Side-chain changes in a minibinder designed against mycobacterial phosphofructokinase

The target was phosphofructokinase from Mycobacterium.

Target sequence: MFLLKASVRELRECVGSELLTEPEQLAAAHELIDRGRAEVVVVSLGSQGALLATRHASHRFSSIPMTAVSGVGAGDAMVAAITVGLSRGWSLIKSVRLGNAAGAAMLLTPGTAACNRDDVERFFELAAEPTEVGQDQYVWHPIVNPEASP

Starting binder sequence: SMFNNPAYNFLFNQLKSNFPTLSDKQAKKLVKKFRREAKKNKEKYTPDLKTVEKLIKSYAGKVSMKKVRSVFVQLNVVFPLLADEDSDSDSDSD

Computed backbone of the complex, before any changes:
């Protein structure tokens, strides 16, 4: 499975738009999937949690309440934890839940310390269930012929 | 083999992506060395940042500290989250 994790800023760089709203961010993520840049896109939202885009669905993962020390490294932690979940045979949803928890746990600890496993487990259990975002909440139109003439 | 574990494959790929001058053999050796150093840190199952920097520099030369920190964070996550699994005994001696 080809998974791309991007911050909103990185997503803007990929698509050349401001992406100020969740519908715009999800539309951009789905466009990347349609163009074959990834099979799955995780959009990290910093303190606001994360978005997951797959071919047929989108999910919102809420932030975990906590006071961040630093945002640096949280995205790297998220990708690594998703990989751990998938390597355990977990569903994509459950794996991204772990990613959101690891990102949050990393925010409590400067990037010079090991990720605290107890914090990750606690945040994984405390996190709200992700919510599916209905496709009528954002308008996604495939480019008429991406790269033209198939 | 190290590539039967997706976490080790992930770290290998991150090293190659962040430090393109590393050969495949060097990246594999680094992942093994990171694991050995992580086992010395029994509380956290990860090497500290200075150790990660030193090991990467020993193979890659001059490196971006942003990229070193990125790999350090990912080791920090991967190894502790896998610490409760039975280690398949890595009978591949150095």
């Amino acid at each position: 499975m080809f998974l791309l994790k991007a911050s909103v800023r990185e997503l803007r760089e990929c698509v050349g738009s401001e992406l100020l709203t969740e519908p715009e961010q999800l539309a951009a993520a789905h466009e990347l999937i349609d163009r074959g840049r990834a099979e799955v896109v995780v959009v990290s939202l910093g303190s606001q949690g994360a978005l997951l885009a797959t071919r047929h669905a989108s999910h919102r993962f809420s932030s975990i309440p906590m006071t961040a020390v630093s945002g640096v490294g949280a995205g790297d932690a998220m990708v690594a934890a998703i990989t751990v979940g998938l390597s355990r045979g977990w569903s994509l949803i459950k794996s991204v839940r772990l990613g959101n928890a690891a990102g949050a746990a990393m925010l409590l600890t400067p990037g010079t310390a090991a990720c605290n496993r107890d914090d990750v487990e606690r945040f994984f259990e405390l996190a709200a269930e992700p919510t599916e975002v209905g496709q009528d909440q954002y308008v996604w139109h495939p480019i008429v012929n991406p790269e033209a003439s198939p | 083999s190290m590539f039967n574990n997706p976490a080790y494959n992930f770290l290998f790929n991150q090293l190659k992506s962040n430090f393109p001058t590393l050969s495949d053999k060097q990246a594999k050796k680094l992942v093994k060395k990171f694991r050995r150093e992580a086992k010395k840190n029994k509380e956290k199952y990860t090497p500290d940042l200075k150790t990660v920097e030193k090991l990467i520099k020993s193979y890659a030369g001059k490196v971006s500290m942003k990229k070193v920190r990125s790999v350090f964070v990912q080791l920090n996550v991967v190894f502790p989250l896998l610490a409760d699994e039975d280690s398949d005994s890595d009978s591949d001696s150095d």

All complexes were modelled, and the binding outcomes drawn from them are predictions rather than measurements.

(1) The first mutant combined D48S and R69Q. In the binder, Asp48 lay in a loop without stable target contacts, and Arg69, in helix 4, grazed the target's Val72, Gly111 and Thr112. Computed binding went up, and this mutant became the template for subsequent changes. Ser48 stayed clear of the target, while Gln69 still brushed Gly111 and Thr112. Further along the binder, Val78 gained packing on the target's Val84, and Asn76 and Pro80 engaged its Arg117. Helix 4 may have seated better, but neither change could be credited alone.

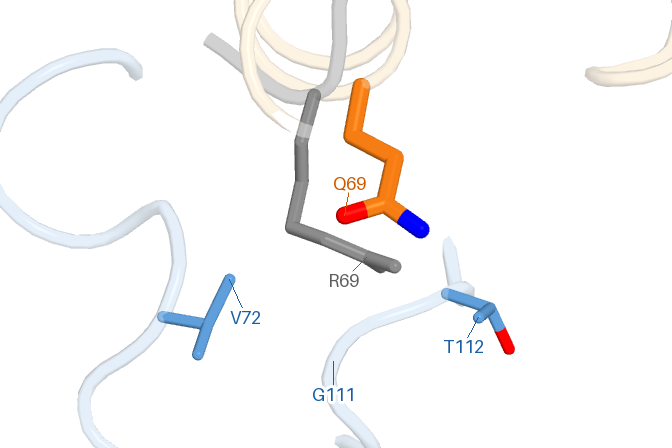
R69Q beside target Val72, Gly111 and Thr112, with the old side chain gray, the new one orange and target residues blue. Each close-up shows one of several predicted models, with close polar atoms joined by dashes; the description keeps to bonds found in a majority of the models.

(2) L49I altered a helix 3 leucine that lightly touched the target's Thr112. Computed binding held steady, and the template was kept. Ile49 made no lasting contact, suggesting that the original touch contributed little.

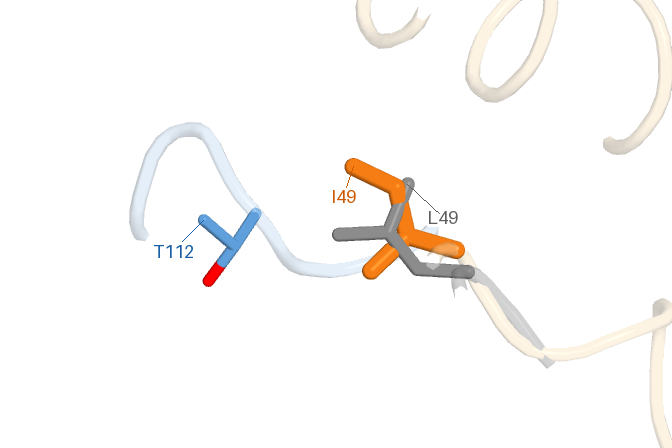
L49I near target Thr112.

(3) N76Y replaced a helix 4 asparagine that packed against the target's Ala114, hydrogen-bonded to the Cys115 backbone and bonded through its own backbone to Arg117. Computed binding went down, and the change was discarded. Tyr76 kept the first two contacts and added packing on Cys115, but lost the Arg117 bond as the binder shifted. The ring was probably too bulky to lie against this target loop in the original pose.

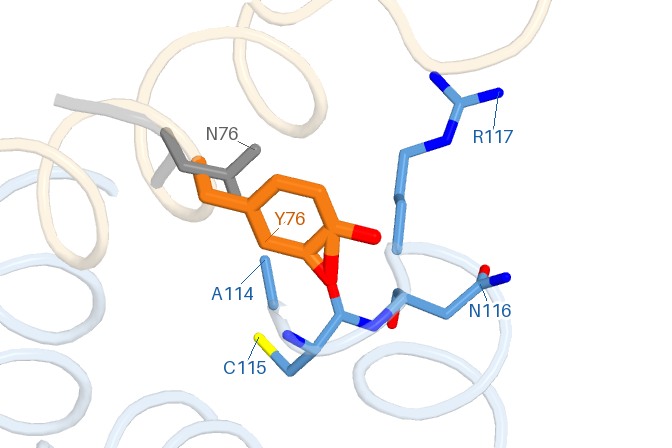
N76Y with target Ala114, Cys115, Asn116 and Arg117.

(4) In the template, Leu81 of helix 4 rested on the target's Val84. With L81F, computed binding went down, so leucine stayed. Phe81 reached both Val84 and Arg88 of the target, and its contacts offered no explanation for the loss. A rigid, flat ring may have fitted this surface less well than an aliphatic side chain.

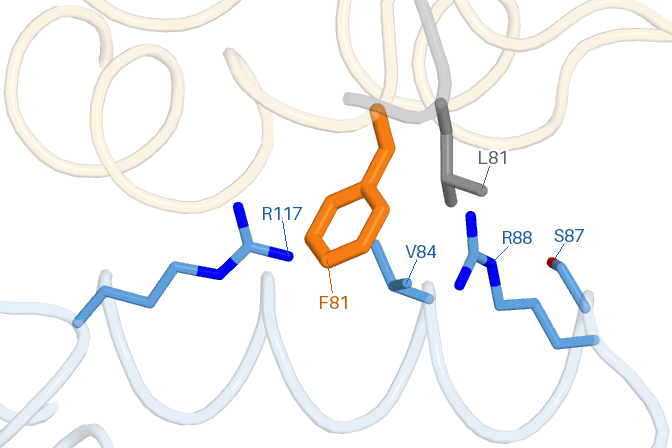
L81F with target Val84, Ser87, Arg88 and Arg117.

(5) L81I exchanged the same leucine, packed on target Val84, for its isomer. Computed binding was essentially unchanged, and the template stood. Ile81 touched the target's Val84 and Arg88, while the target's Arg117 gained a salt bridge to binder Asp84 and lost its hydrogen bond to binder Asn76. Since isoleucine and phenylalanine reached the same residues, size and shape probably accounted for their different outcomes.

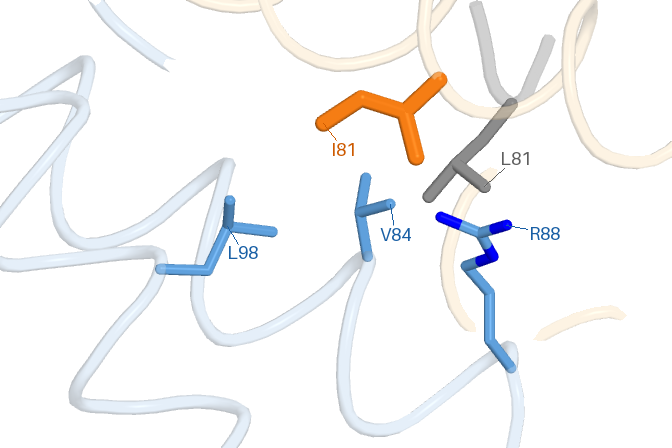
L81I with target Val84, Arg88 and Leu98, the old binder superimposed on the new pose.

(6) F10D and Q74Y were made together. Phe10, in binder helix 1, covered the target's Val79, Ala80 and Thr83; Gln74, in helix 4, packed on its Asp76 and Ala80 and hydrogen-bonded to the Asp76 backbone. Computed binding went down sharply, and the pair was dropped. In a shifted pose, Asp10 retained only Thr83 and Tyr74 only Ala80. Placing a charge on a largely nonpolar patch and losing the hydrogen bond were both plausible costs, which this mutant could not separate.

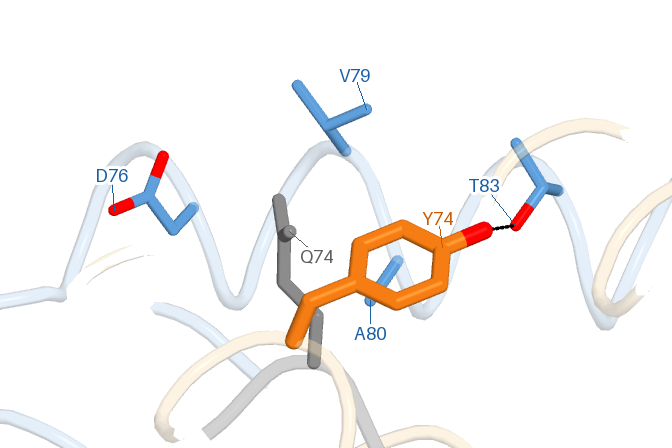
Q74Y with target Asp76, Val79, Ala80 and Thr83.

(7) D24K reversed the charge of a helix 2 residue that had no stable contact with the target. Computed binding stayed level, leaving the template in place. Lys24 was likewise out of contact, presumably too distant for its charge to matter.

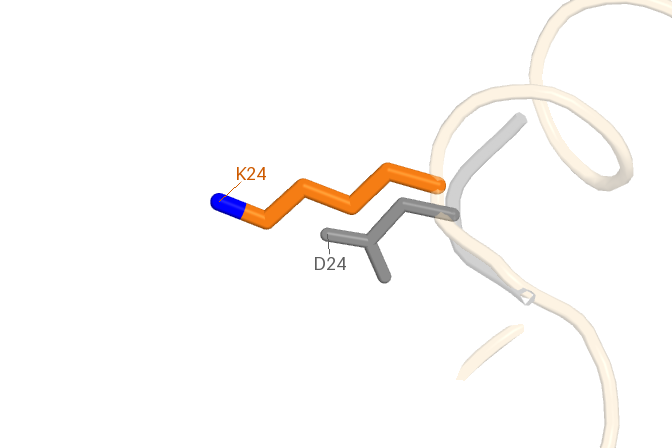
D24K, with no target residue near enough to draw.

(8) F10R replaced only the phenylalanine lying over the target's Val79, Ala80 and Thr83. The result was a large drop in computed binding, and Phe10 was retained. The pose moved, and Arg10 left that patch for the target's Phe2. Together with the aspartate mutant, this suggested that the site needed a hydrophobic group and suited neither sign of charge.

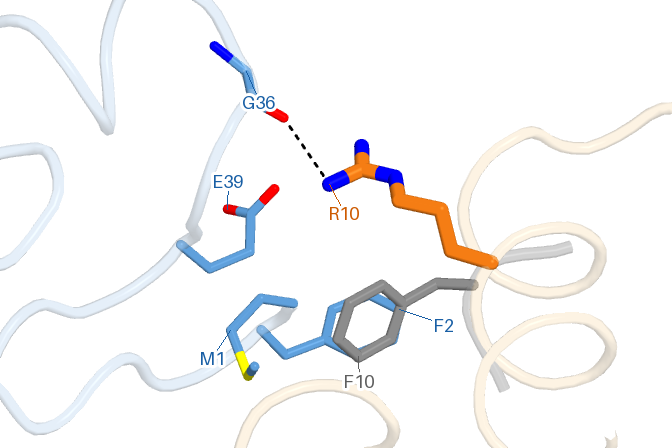
F10R with target Met1, Phe2, Gly36 and Glu39, the old binder superimposed on the new pose.

(9) Binder Phe72, in helix 4, packed against the target's Ala114 and was changed by F72Q. Computed binding went up, making this mutant the new template. Gln72 only skimmed the target's Thr112, and the bond between binder Asn76 and target Arg117 disappeared. However, the pose shifted so that helix 1 made new contacts, Pro6 with the target's Leu86 and Ala7 with its Thr83 and Val84. Removing the ring may have let the binder settle more closely against that target helix.

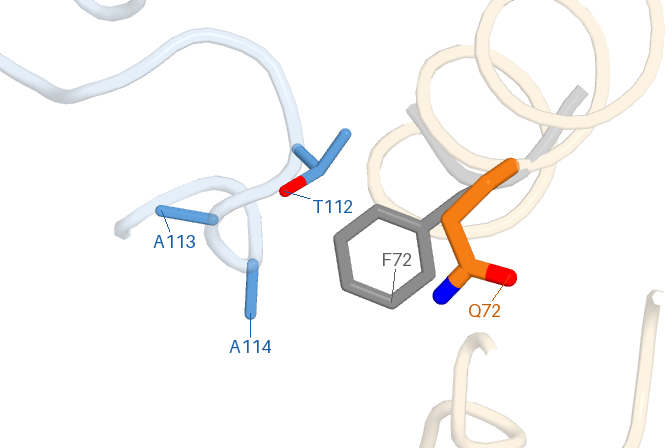
F72Q with target Thr112, Ala113 and Ala114.

(10) E85D shortened a helix 4 glutamate that packed against the target's Arg88 and formed a salt bridge with it. There was no appreciable movement in computed binding, and the change was not adopted. Asp85 preserved the salt bridge without the packing, so the charge seemed more important than side-chain length.

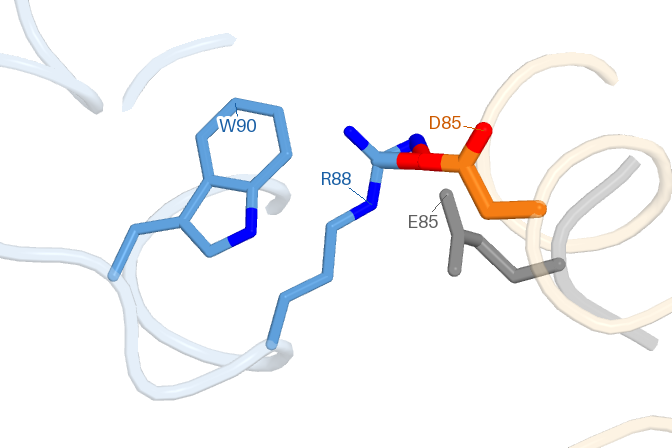
E85D with target Arg88 and Trp90.

(11) P6V replaced the helix 1 proline resting on the target's Leu86 and Ser87. Computed binding went down, and the template kept its proline. Val6 touched only Ser87, and binder Ala7 lost its packing as the pose shifted. New hydrogen bonds from binder Glu43 and Thr46 to target Arg117, and from Gln69 to target Gly111, did not compensate. The short, β-branched valine probably could not maintain the fit against Leu86.

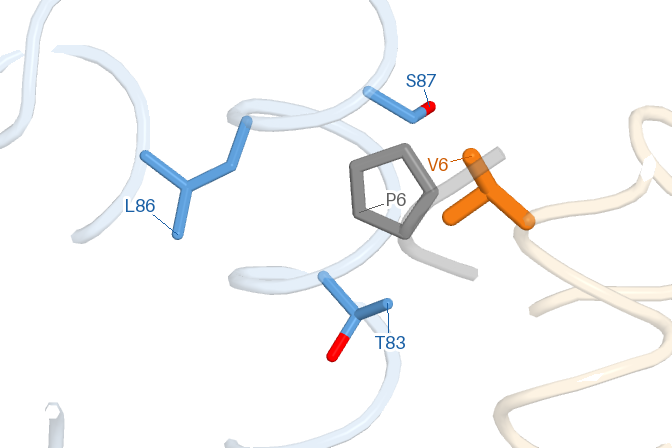
P6V with target Thr83, Leu86 and Ser87.

(12) The next mutant carried L82F and E85L, both in helix 4, where Leu82 packed on the target's Val84 and Glu85 paired with its Arg88. Computed binding went down, and neither change was kept. Phe82 merely brushed target Val84 and Ser87, while Leu85 lay against Arg88 without a salt bridge. Helix 1 also lost its packing on the target's Leu86, Thr83 and Val84. Either the larger ring or the missing charge could have been responsible.

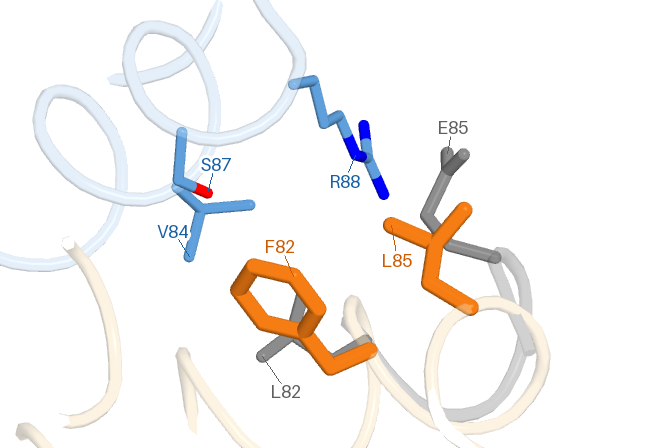
L82F and E85L with target Val84, Ser87 and Arg88.

(13) S70Q was paired with L81I. Binder Ser70, in helix 4, hydrogen-bonded to the target's Asp76, while Leu81 packed on target Val84 and made a backbone hydrogen bond to Arg88. Computed binding went down steeply, and the mutant was set aside. No reliable pose emerged, so new contacts could not be assigned. Because the earlier template had tolerated L81I, suspicion fell on the longer glutamine, although S70Q was never tested alone.

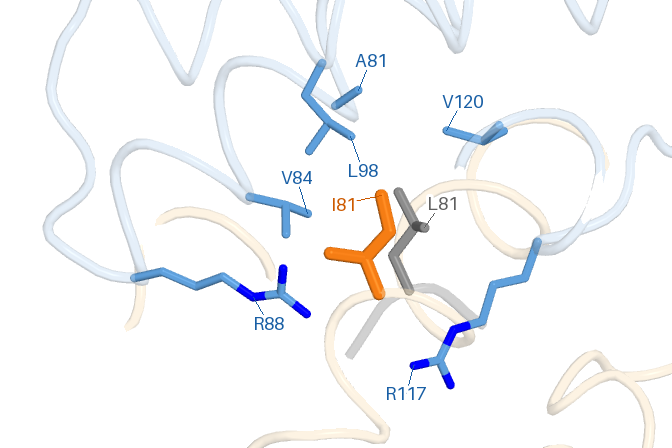
L81I with target Ala81, Val84, Arg88, Leu98, Arg117 and Val120.

(14) L81Y returned to the leucine contacting the target's Val84 and Arg88. Here computed binding went down by a wide margin, so the template was unaltered. Tyr81 packed on both residues and hydrogen-bonded to Arg88, and binder Gln74 and Asn76 gained hydrogen bonds as well. Yet binder Pro6 lost target Leu86, and Ala7 lost target Thr83 and Val84. As with phenylalanine, an aromatic ring seemed a poor fit, in this case perhaps at the expense of helix 1 packing.

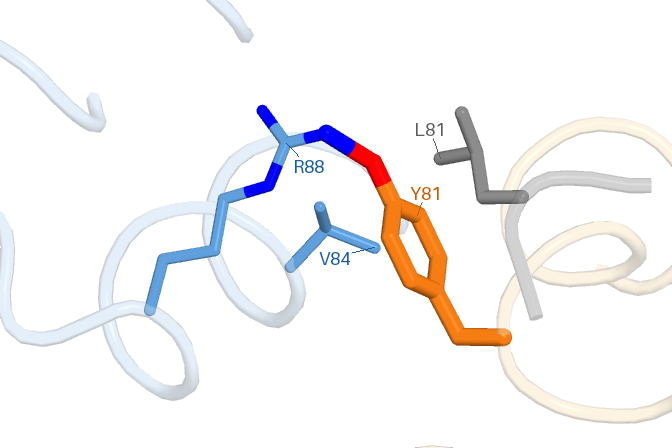
L81Y with target Val84 and Arg88, the old binder superimposed on the new pose.

(15) L82M changed the neighboring leucine, which also rested on the target's Val84. Computed binding remained about the same, and leucine was retained. Met82 made the same contact, as might be expected of a flexible, nonpolar side chain of similar size.

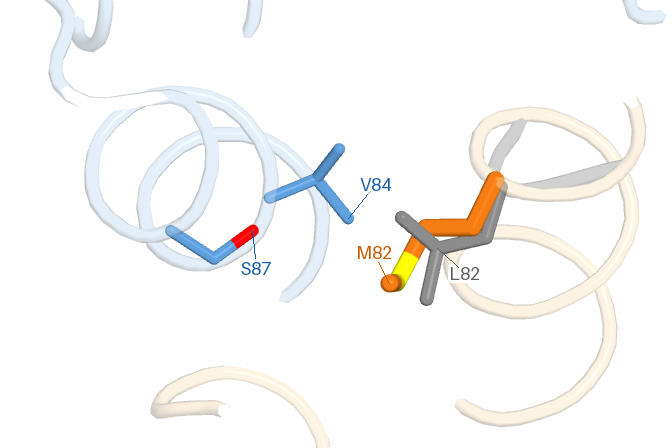
L82M with target Val84 and Ser87.

(16) P47V altered a binder loop proline with no persistent target contact. Computed binding went up, and the mutant took over as the template. Val47 did not engage the target either, and two contacts were lost, between binder Val77 and target Cys115 and between binder Asp84 and target Arg117. The contacts thus did not explain the gain, which may have arisen from freeing the loop backbone.

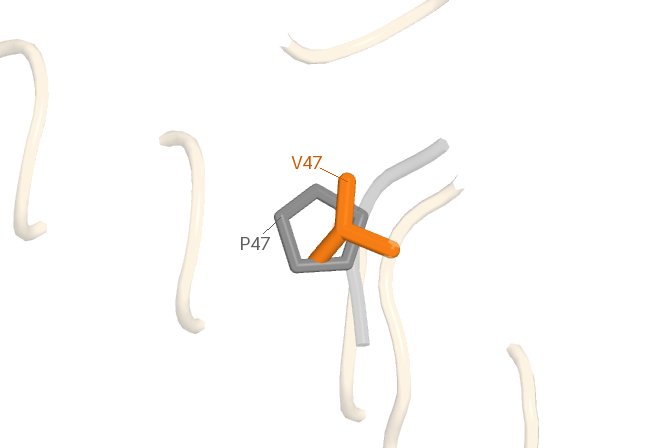
P47V, with no target residue near enough to draw.

(17) P6L revisited the proline packed on the target's Leu86 and Ser87. This left computed binding much as it was, and the change was not carried forward. Leu6 kept both contacts, although binder Ala7 lost target Thr83. Leucine's greater reach relative to valine suggested that contact with Leu86 mattered more than the proline ring itself.

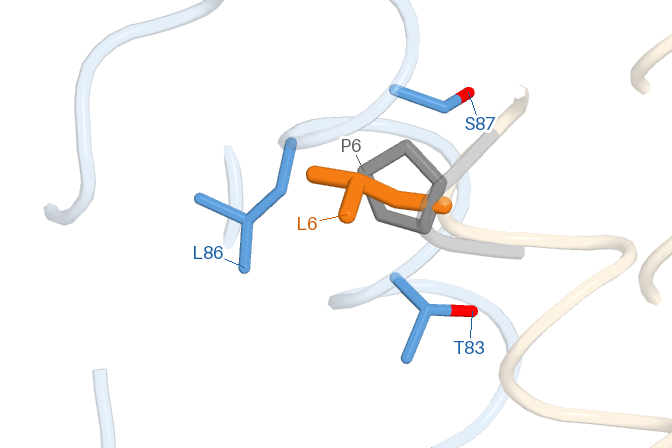
P6L with target Thr83, Leu86 and Ser87.

(18) N5R replaced a binder loop asparagine that grazed the target's Ser87. Computed binding showed no clear change, and the template remained. Arg5 touched Ser87 just as lightly, and a new backbone hydrogen bond from binder Ala7 to that serine brought no evident benefit. The position was probably too peripheral to matter much.

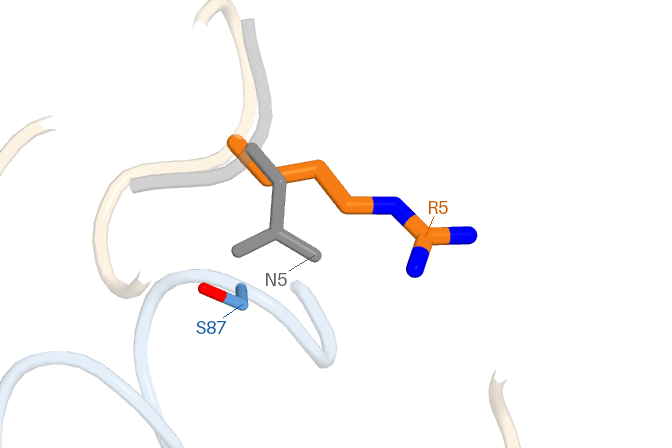
N5R beside target Ser87.

The best design was mutant 16, which carried P47V, D48S, R69Q and F72Q. Its computed binding was far above that of the starting binder, and its interface was predicted with confidence.

Final binder sequence: SMFNNPAYNFLFNQLKSNFPTLSDKQAKKLVKKFRREAKKNKEKYTVSLKTVEKLIKSYAGKVSMKKVQSVQVQLNVVFPLLADEDSDSDSDSD

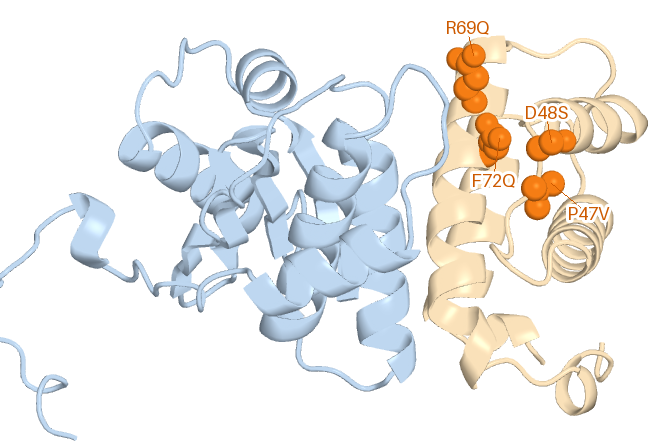
The final complex, with the target pale blue, the binder pale orange and side chains that differ from the start as orange spheres.

The predictions favored a binder that covered the largely nonpolar target helix from Asp76 to Arg88. In binder helix 4, Val73, Val77, Val78, Leu81 and Leu82 supplied aliphatic packing across the target's Ala77, Ala80, Ala81 and Val84, although the valines were never varied. Position 81 accepted leucine or isoleucine, and position 82 leucine or methionine. In helix 1, the models preferred hydrophobic Phe10 over target Val79, Ala80 and Thr83, with proline or leucine at position 6 reaching target Leu86 and Ala7 packed alongside.

Polar contacts flanked this core. Binder Ser70 and Gln74 met the target's Asp76, and either acidic residue at position 85 paired with its Arg88, though these contacts were removed only in double mutants. The favored design also had glutamine at positions 69 and 72 and a Val47-Ser48 loop. The predictions argued against charge at binder position 10, valine at 6, and aromatic rings at 72, 76 and 81, even where a ring added contacts.